# Changing a Nanobody Against a SnoaL-like Domain

The target is the SnoaL-like domain-containing protein from the fungus Exidia glandulosa.

Target sequence: MATAIQAALQVFIDAYARGDITPLCTLFAPEFEIELLPKSMNVVPRNKEEYLSWIRGVLSTFRDGQLEVVELIEAPDSRKGTVHTRSYDTALANGTPHMEYIWIITFDETLNKIVHVKEFFDSGLHVRLREQGLVVQD

Starting nanobody, numbered sequentially from its first residue: QVQLQESGGGLVQAGGSLRLSCVASGRLFAFLVIVWFRQAPGKERKFVAAIEGWVEYYAESVKGRFTISRDNAKNTVHLQMNSLKPEDTAVYYCHSFYPNSDEEYWGKGTQVTVSS

Here is the predicted structure of the unmutated complex.
């Protein structure tokens, strides 16, 4: 388990640095699903094809992308790990936007493939829109 | 620096459809929050729709009629406007910012006119 999640994180780190999703395609099980949190955002879960299509677009915007692993908590008996990550582009000047995530990653029984991710992401736009009185979206 | 260019406005009859586009120049488009505002003559700008990552936001007046979407490969956000009404007549502006930055960017706007 410890080496499985560390190896998977290295695949993500390399994908961000190269702007290339190819290694991620083999990492996800065919039944892969990603769940997006907080639930108040009402984003439906996405399957492997949908997620890969999305992340390809994200990665294509990086010039010198970096995915920083801030903290990893492993739960090998459950085939899971929880990881705190940040993403940014080091080719940009000071003040480069950062995106910050909590991922809960679940592996299959062989520990070779990721079957599920819960991604808790920064909802800063929602806060700004509420502070400006523009929308309330439950 | 981010530059924004709107297109797709025009004259359409009530009940018709238009598709607006906002092309953003600059890096990290996938992190860019894109917001559509509209401004009718003599009125304040009003929020229409926004997209942050996978999350879509809509003003109540357009919910169910307008759809916001993004194409990260083309650095473009679209606003599909269906079932248009005369009260949708306005200049539509593309606005953007990064979630953790004080910098904000505005396009020049595109006119949408809905005739009865």
């Amino acid at each position: 388990m410890a080496t499985a999640i560390q190896a998977a994180l290295q695949v993500f780190i390399d994908a961000y640095a190269r702007g290339d999703i190819t290694p991620l395609c083999t990492l996800f099980a065919p039944e892969f699903e990603i769940e997006l949190l907080p639930k108040s955002m009402n984003v439906v879960p996405r399957n492997k094809e949908e997620y890969l299509s999305w992340i390809r677009g994200v990665l294509s915007t990086f010039r010198d992308g970096q995915l920083e692993v801030v903290e990893l908590i492993e739960a090998p008996d459950s085939r899971k790990g929880t990881v705190h990550t940040r993403s940014y582009d080091t080719a940009l000047a000071n003040g480069t936007p950062h995106m910050e995530y909590i991922w809960i990653i679940t592996f299959d029984e062989t520990l070779n493939k990721i079957v599920h991710v819960k991604e808790f992401f920064d909802s800063g736009l929602h806060v700004r829109l509420r502070e400006q009185g523009l929308v309330v979206q439950d | 620096q981010v530059q924004l260019q709107e297109s797709g406005g025009g004259l359409v009859q009530a009940g018709g459809s238009l598709r607006l586009s906002c092309v953003a120049s600059g890096r990290l488009f996938a992190f860019l929050v894109i917001v559509w505002f509209r401004q009718a003559p003599g009125k304040e700008r009003k929020f229409v729709a926004a997209i942050e990552g996978w999350v879509e936001y809509y003003a109540e007046s357009v919910k169910g009629r307008f759809t916001i979407s993004r194409d990260n490969a083309k650095n473009t956000v679209h606003l599909q406007m269906n079932s248009l009404k005369p009260e949708d007549t306005a200049v539509y502006y593309c606005h953007s910012f990064y979630p953790n930055s004080d910098e904000e960017y505005w396009g020049k706007g595109t006119q949408v006119t809905v005739s009865s």

Both the structures and the effects described here were computed, by predicting each complex and judging its interface, and none was measured in a laboratory.

1. The first step made three changes at once: R to P at position 27 in CDR1, G to D at position 53 in CDR2, and N to L at position 100 in CDR3. With them, the association of this binder with the target was predicted to deteriorate. The changes replaced a positive charge with a rigid ring, added an acid where there had been no side chain, and turned a polar residue nonpolar. Neither the starting binder nor this variant was placed reliably on the target, so no contact explains the result. The starting sequence remained the working design.

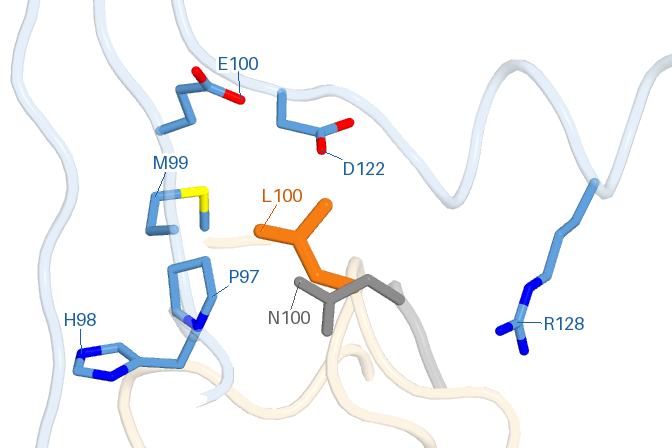
N to L at position 100, with the old side chain in gray, the new one in orange and target residues, including P97, H98 and D122, in blue. These views use one predicted model apiece and draw its polar contacts as dashes; the text counts only contacts that most of the models share.

2. The second step combined F to D at position 31 in CDR1, I to R at position 51 in CDR2, and Y to D at position 98 in CDR3. The binder with these changes was expected to bind the target less avidly than the working design. All three replaced a largely nonpolar side chain with a charged one, which would be costly wherever the surroundings were greasy. That is only a general inference, since the placement was again unreliable, and the three effects cannot be separated. None was carried forward.

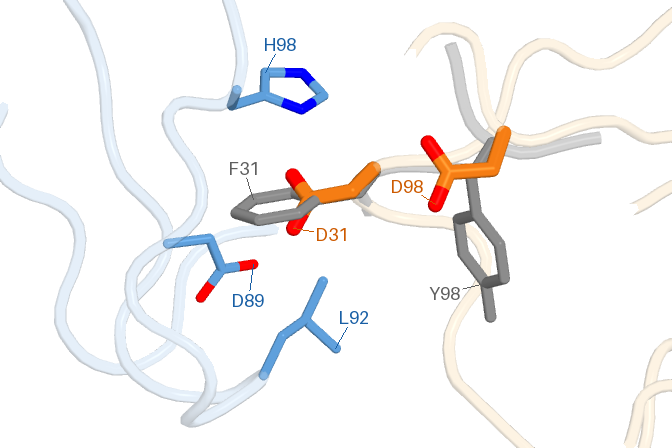
F to D at position 31 and Y to D at position 98, with the old binder laid onto the new pose, near target residues D89, L92 and H98.

3. The third step stayed within CDR1: R to L at position 27, F to Y at position 29, and V to W at position 33. Against the target, this form was predicted to perform on a par with the working design. The changes removed a charge, added a hydroxyl group and enlarged a nonpolar side chain. With no dependable placement before or after, it could not be told whether they were neutral one by one or offset each other. The working design stayed as it was.

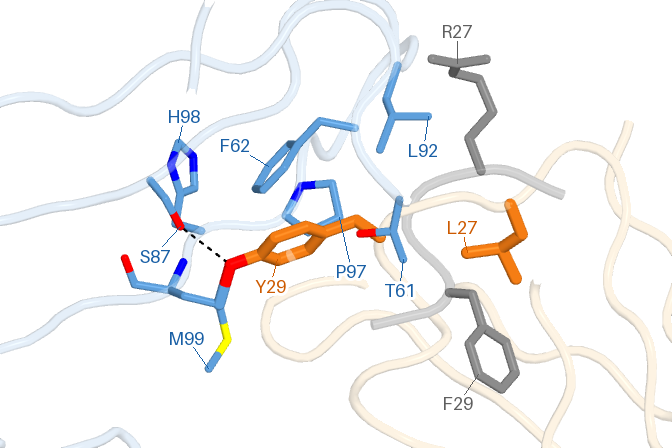
R to L at position 27 and F to Y at position 29, near target residues T61, F62, L92 and P97.

4. The fourth step made one change, L to Y at position 28 in CDR1. This variant was predicted to show stronger binding than the working design. The old leucine had no contacts that could be read with confidence. The new tyrosine lay against T61, L92 and P97 of the target and formed a hydrogen bond with D89. A likely reason is that tyrosine offers both an aromatic ring for nonpolar neighbors and a hydroxyl for a polar one. Y28 was carried forward.

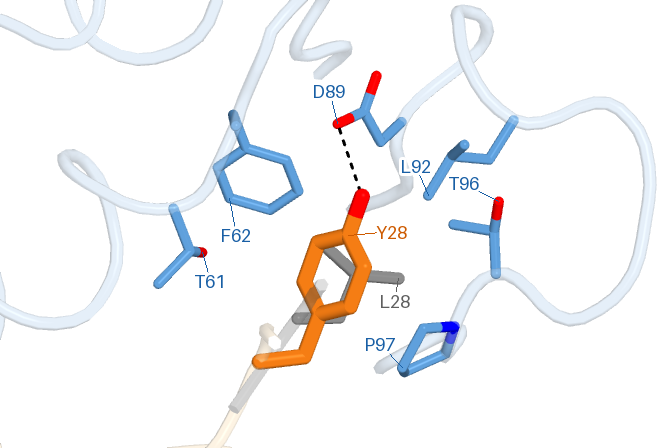
L to Y at position 28, near target residues T61, D89, L92 and P97.

5. The fifth step joined Y to L at position 28, A to G at position 30, also in CDR1, and E to D at position 52 in CDR2. With these changes, the association of this binder with the target was predicted to deteriorate. In the working design, Y28 held D89 and its neighbors, A30 rested on the target's W54 and V58, and E52 formed hydrogen bonds with S123 and with the backbone of G124 and L125. The variant had no reliable placement. Each change shortened or trimmed a side chain in use, but their shares in the loss could not be separated. The working design kept Y28, A30 and E52.

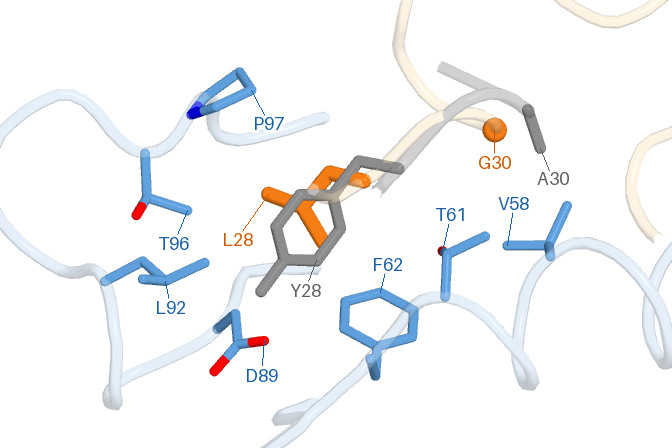
Y to L at position 28 and A to G at position 30, near target residues V58, T61, D89 and P97.

6. The sixth step changed Y to H at position 57 in CDR2. The binder with this change was expected to bind the target far less avidly than the working design. Y57 had lain against the target's M41 and L125, both nonpolar. Histidine is smaller and more polar, which probably suited those neighbors less well, though the variant's own contacts could not be read. Y57 was kept.

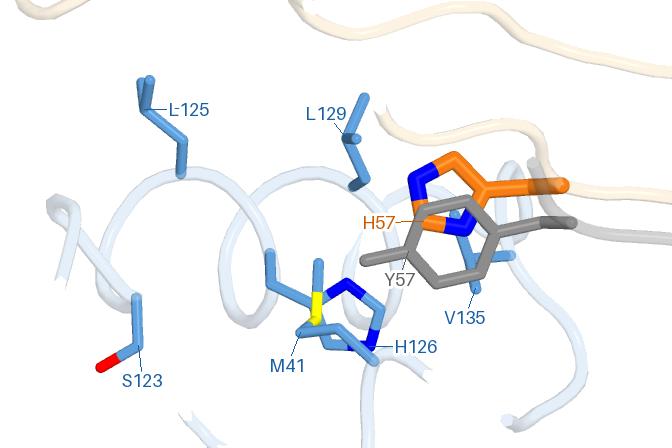
Y to H at position 57, near target residues M41, L125, H126 and L129.

7. The seventh step changed W to Y at position 54 in CDR2. Against the target, the Y54 form was predicted to perform worse than the working design. The binder's W54 had sat among L36, R46, Y51 and W54 of the target. Tyrosine keeps an aromatic ring but is smaller, so it probably filled this mostly nonpolar site less fully. With no dependable placement for the variant, that remains an inference. The working design kept its tryptophan.

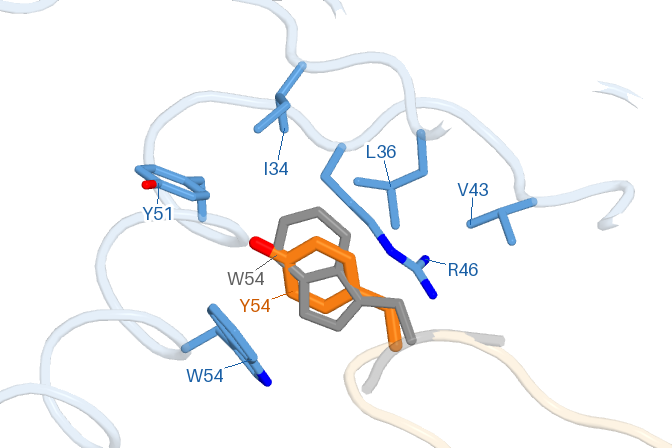
W to Y at position 54, near target residues L36, R46, Y51 and W54.

8. The eighth step changed F to R at position 31 in CDR1. The R31 variant was predicted to show weaker binding than the working design. F31 had been surrounded by the target's V58, F62, P97 and M99, all nonpolar. Arginine would bring a positive charge into that setting with no acid among those neighbors to pair with it, a plausible reason for the loss. The new pose was too uncertain to show where the side chain went. F31 was retained.

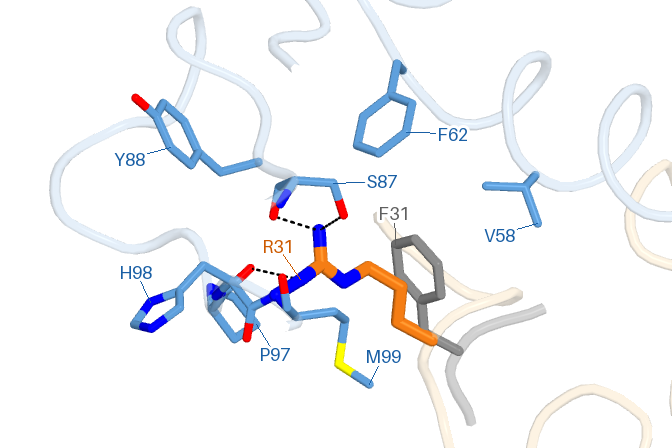
F to R at position 31, near target residues V58, F62, P97 and M99.

9. The ninth step changed Y to R at position 28 in CDR1. With this change, the association of this binder with the target was predicted to deteriorate. Arginine could in principle have paired with the acid D89, which Y28 reached through a hydrogen bond. It lacks the aromatic ring that had rested on T61, L92 and P97, however, and an attractive charge was apparently not enough to make up for that. The variant's contacts could not be read, and Y28 stayed.

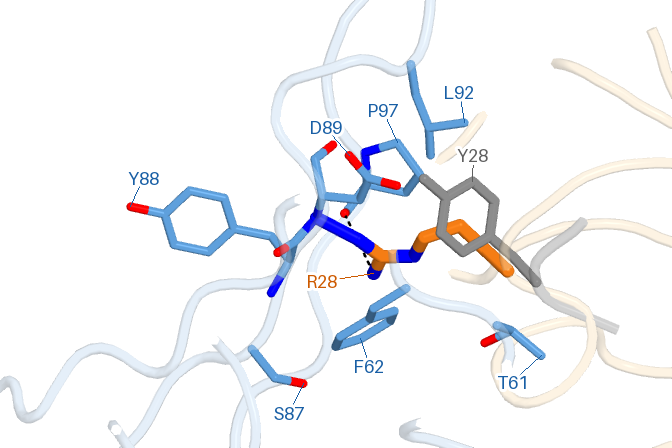
Y to R at position 28, near target residues T61, D89, L92 and P97.

10. The tenth step combined Y to D at position 28 in CDR1, G to Y at position 53 in CDR2, and F to D at position 97 in CDR3. The binder with these changes was expected to bind the target less avidly than the working design. Y28 had held D89 and its neighbors, G53 had only grazed the target's W54, and F97 had lain against G124, L125 and R128. The variant was not placed reliably. Two aromatic rings gave way to acids, one of them near the acid D89, but no single change can be blamed. All three were left out.

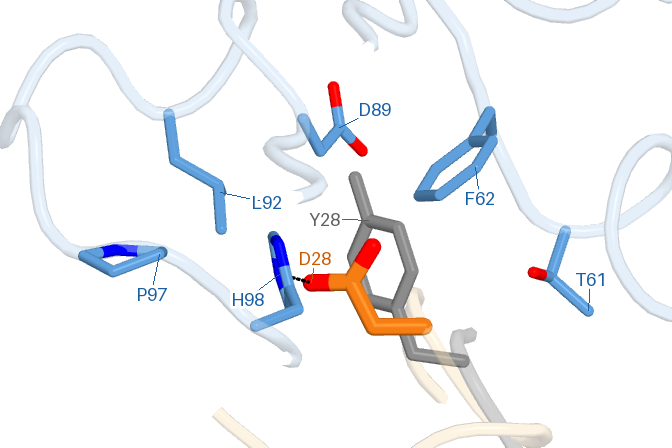
Y to D at position 28, near target residues T61, D89, L92 and P97.

11. The eleventh step changed A to I at position 30 in CDR1. Against the target, the I30 form was predicted to perform better than the working design. A30 had touched the target's W54 and V58; I30 kept both and added G57 and T61. The larger nonpolar side chain probably covered more of this surface. The gain came despite losses elsewhere: E52 gave up its hydrogen bond to the backbone of L125, and the framework residues R70 and N72 left the target's W54. I30 was carried forward.

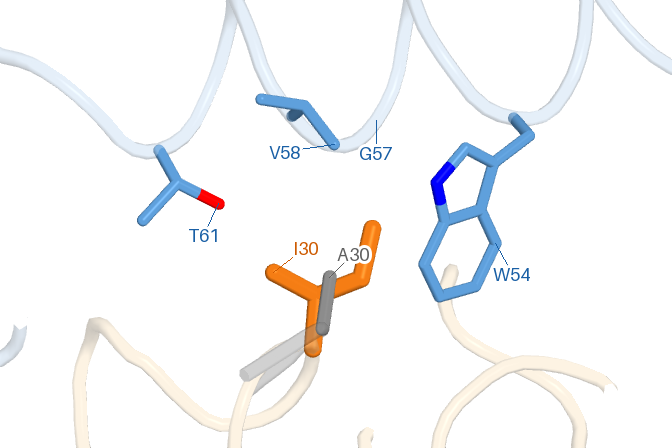
A to I at position 30, near target residues W54, G57, V58 and T61.

12. The twelfth step combined G to R at position 53 and E to I at position 56, both in CDR2, with S to G at position 101 in CDR3. This variant was expected to show stronger binding than the working design. R53 lay against the target's W54 and formed a salt bridge with E119, a natural pairing of opposite charges. Position 56 had no steady contact before or after, and position 101 lost a hydrogen bond from its backbone to R128. Elsewhere, F31 gained W54 and Y57 gained L129, while E52 lost F121 and F97 lost L125. R53 offers the clearest new contact, but the step did not isolate its effect. All three changes were carried forward.

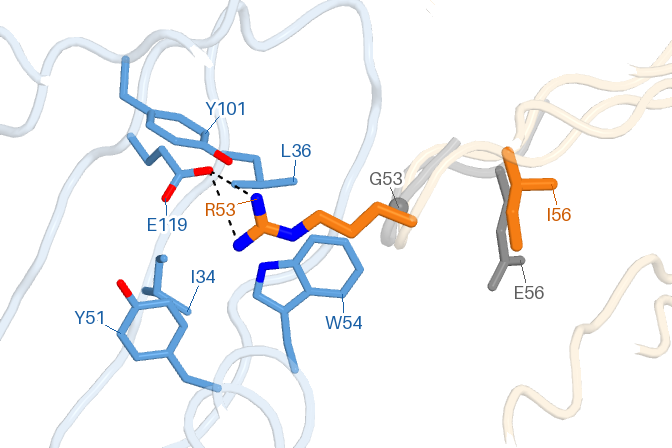
G to R at position 53 and E to I at position 56, near target residues W54, Y101 and E119.

13. The thirteenth step changed R to D at position 27 in CDR1. With this change, the association of this binder with the target was predicted to hold. R27 had formed hydrogen bonds to the backbone of S60 and T61, but it also sat close to R63, which carries the same charge. D27 made no steady contact, while Y28 gained F62. Losing the hydrogen bonds may have been offset by relief from the like charges. With no gain to keep, the working design retained R27.

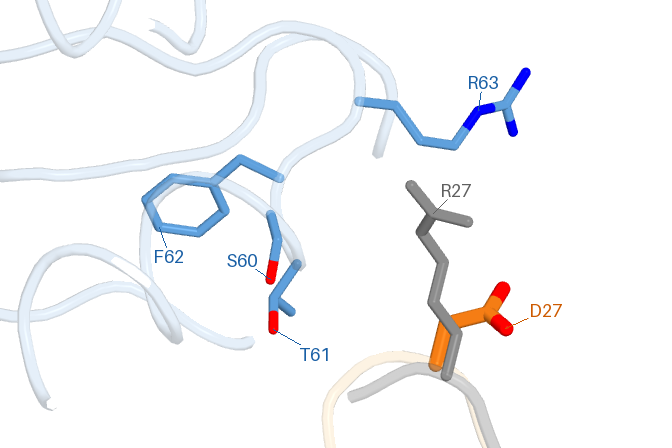
R to D at position 27, near target residues S60, T61 and R63.

14. The fourteenth step joined R to Y at position 27 in CDR1, A to M at position 50 in CDR2, and E to W at position 104 in CDR3. The binder with these changes was expected to bind the target less avidly than the working design. Y27 lost the contacts of R27, M50 still rested on L125 as A50 had, and W104 lost the salt bridge between E104 and R128. F31, Y57 and N100 also gave up contacts with P97, L129 and H98 in turn. The lost charge pairing may have contributed, but the effects were not separated. None of the changes was kept.

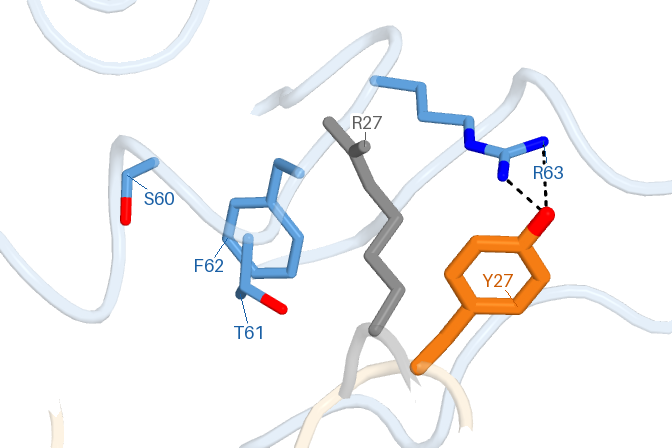
R to Y at position 27, near target residues S60, T61, F62 and R63.

15. The fifteenth step changed V to I at position 35 in CDR1. Against the target, the I35 form was predicted to perform better than the working design. Neither side chain had a steady contact with the target, and F37 in the framework lost its contact with L134. The contacts therefore do not explain the gain. I35 was carried forward.

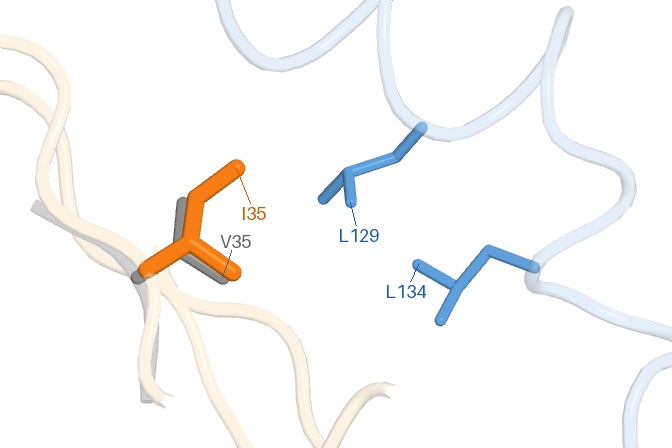
V to I at position 35, with target residues L129 and L134.

16. The sixteenth step changed Y to K at position 28 in CDR1. The K28 variant was expected to show weaker binding than the working design. K28 stayed against P97 and formed a hydrogen bond to the backbone of G95, but the contacts with T61 and L92 and the hydrogen bond with D89 were gone. I30 also lost T61, and N100 lost H98. A flexible charged chain probably could not stand in for the aromatic ring. Y28 remained.

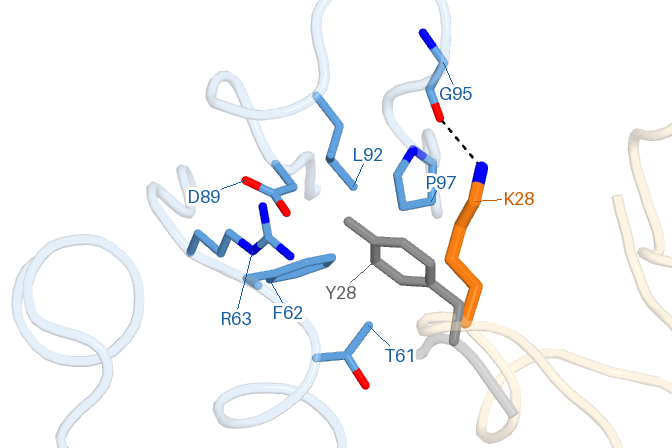
Y to K at position 28, near target residues D89, L92, G95 and P97.

17. The seventeenth step changed Y to D at position 28, this time alone. With this change, the association of this binder with the target was predicted to deteriorate sharply. D28 still met T61 and P97 but lost L92 and the hydrogen bond with D89. Two acids near each other would be expected to repel. Beyond this position, R27 lost its hydrogen bond to the backbone of T61, the binder's W54 lost E50, and N100 lost H98. The working design again kept Y28.

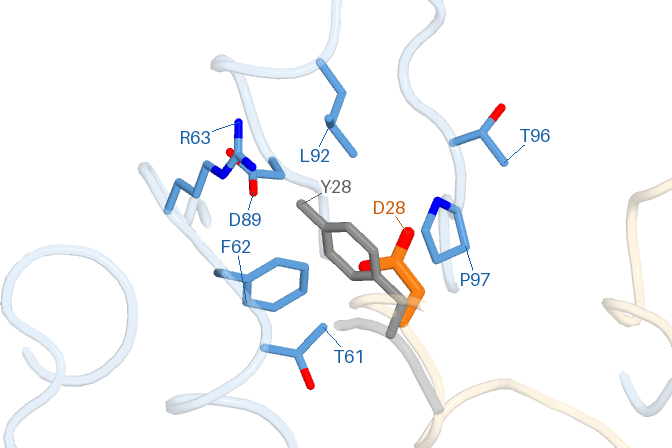
Y to D at position 28, near target residues T61, D89, L92 and P97.

18. The eighteenth step changed A to V at position 59, at the end of CDR2. The binder with this change was expected to bind the target as avidly as the working design. A59 had only brushed D138, and V59 had no steady contact at all, while N100 gained a hydrogen bond to the backbone of H98. So little contact at position 59 fits the small effect. A59 was retained.

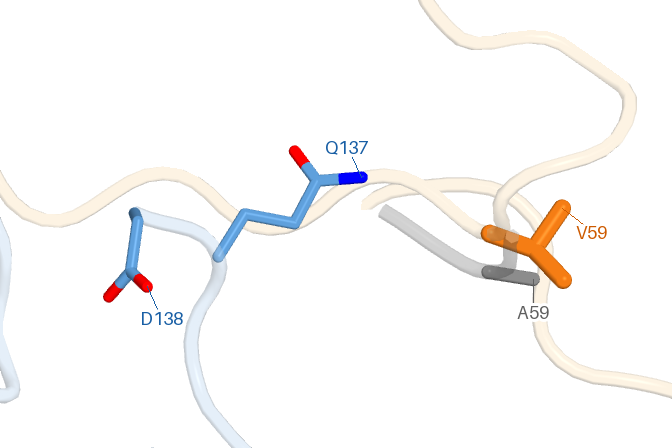
A to V at position 59, near target residues Q137 and D138.

The best design overall was therefore the one reached at step 15, carrying Y28, I30, I35, R53, I56 and G101. It was predicted to bind far better than the starting nanobody.

Final sequence: QVQLQESGGGLVQAGGSLRLSCVASGRYFIFLVIIWFRQAPGKERKFVAAIERWVIYYAESVKGRFTISRDNAKNTVHLQMNSLKPEDTAVYYCHSFYPNGDEEYWGKGTQVTVSS

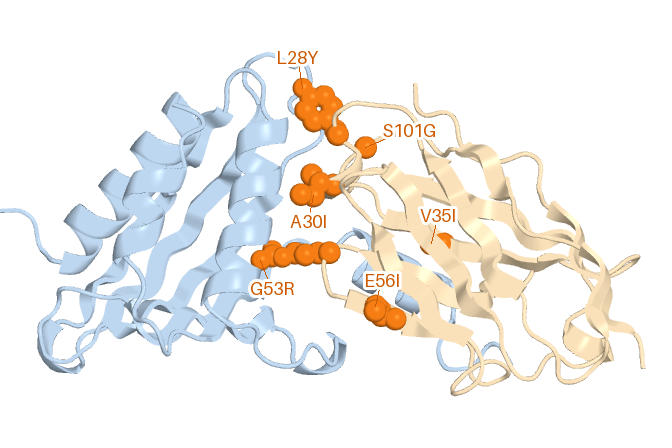
The whole final complex, with the target in pale blue, the binder in pale orange and the side chains that differ from the start as orange spheres.

Taken together, the predictions favored a binder that met this target with large aromatic and nonpolar side chains, supported by a few well-placed polar ones. Position 28 gave the clearest lesson. Tyrosine suited the site around T61, D89, L92 and P97, whereas arginine, lysine and aspartate each fell short when tried alone. Position 30 favored a bulky nonpolar residue against W54, G57 and T61. Position 31 favored phenylalanine in its nonpolar surroundings, and a charge there was best avoided. In CDR2, tryptophan at position 54 and tyrosine at position 57 were both preferred to the smaller rings tried in their place.

Other lessons were less certain. Arginine at position 53 could pair with E119, but it arrived with two other changes. E52, F97 and E104 made contacts worth preserving, with S123, G124 and R128 among their partners, yet they were changed only in company. Position 27 tolerated a reversal of charge, and position 59 a slightly larger side chain. Isoleucine at position 35 was favored for reasons the contacts did not reveal. For a new binder, the predictions favored keeping the aromatic residues of CDR1 and CDR2, placing charges only opposite suitable partners, and keeping acids away from D89.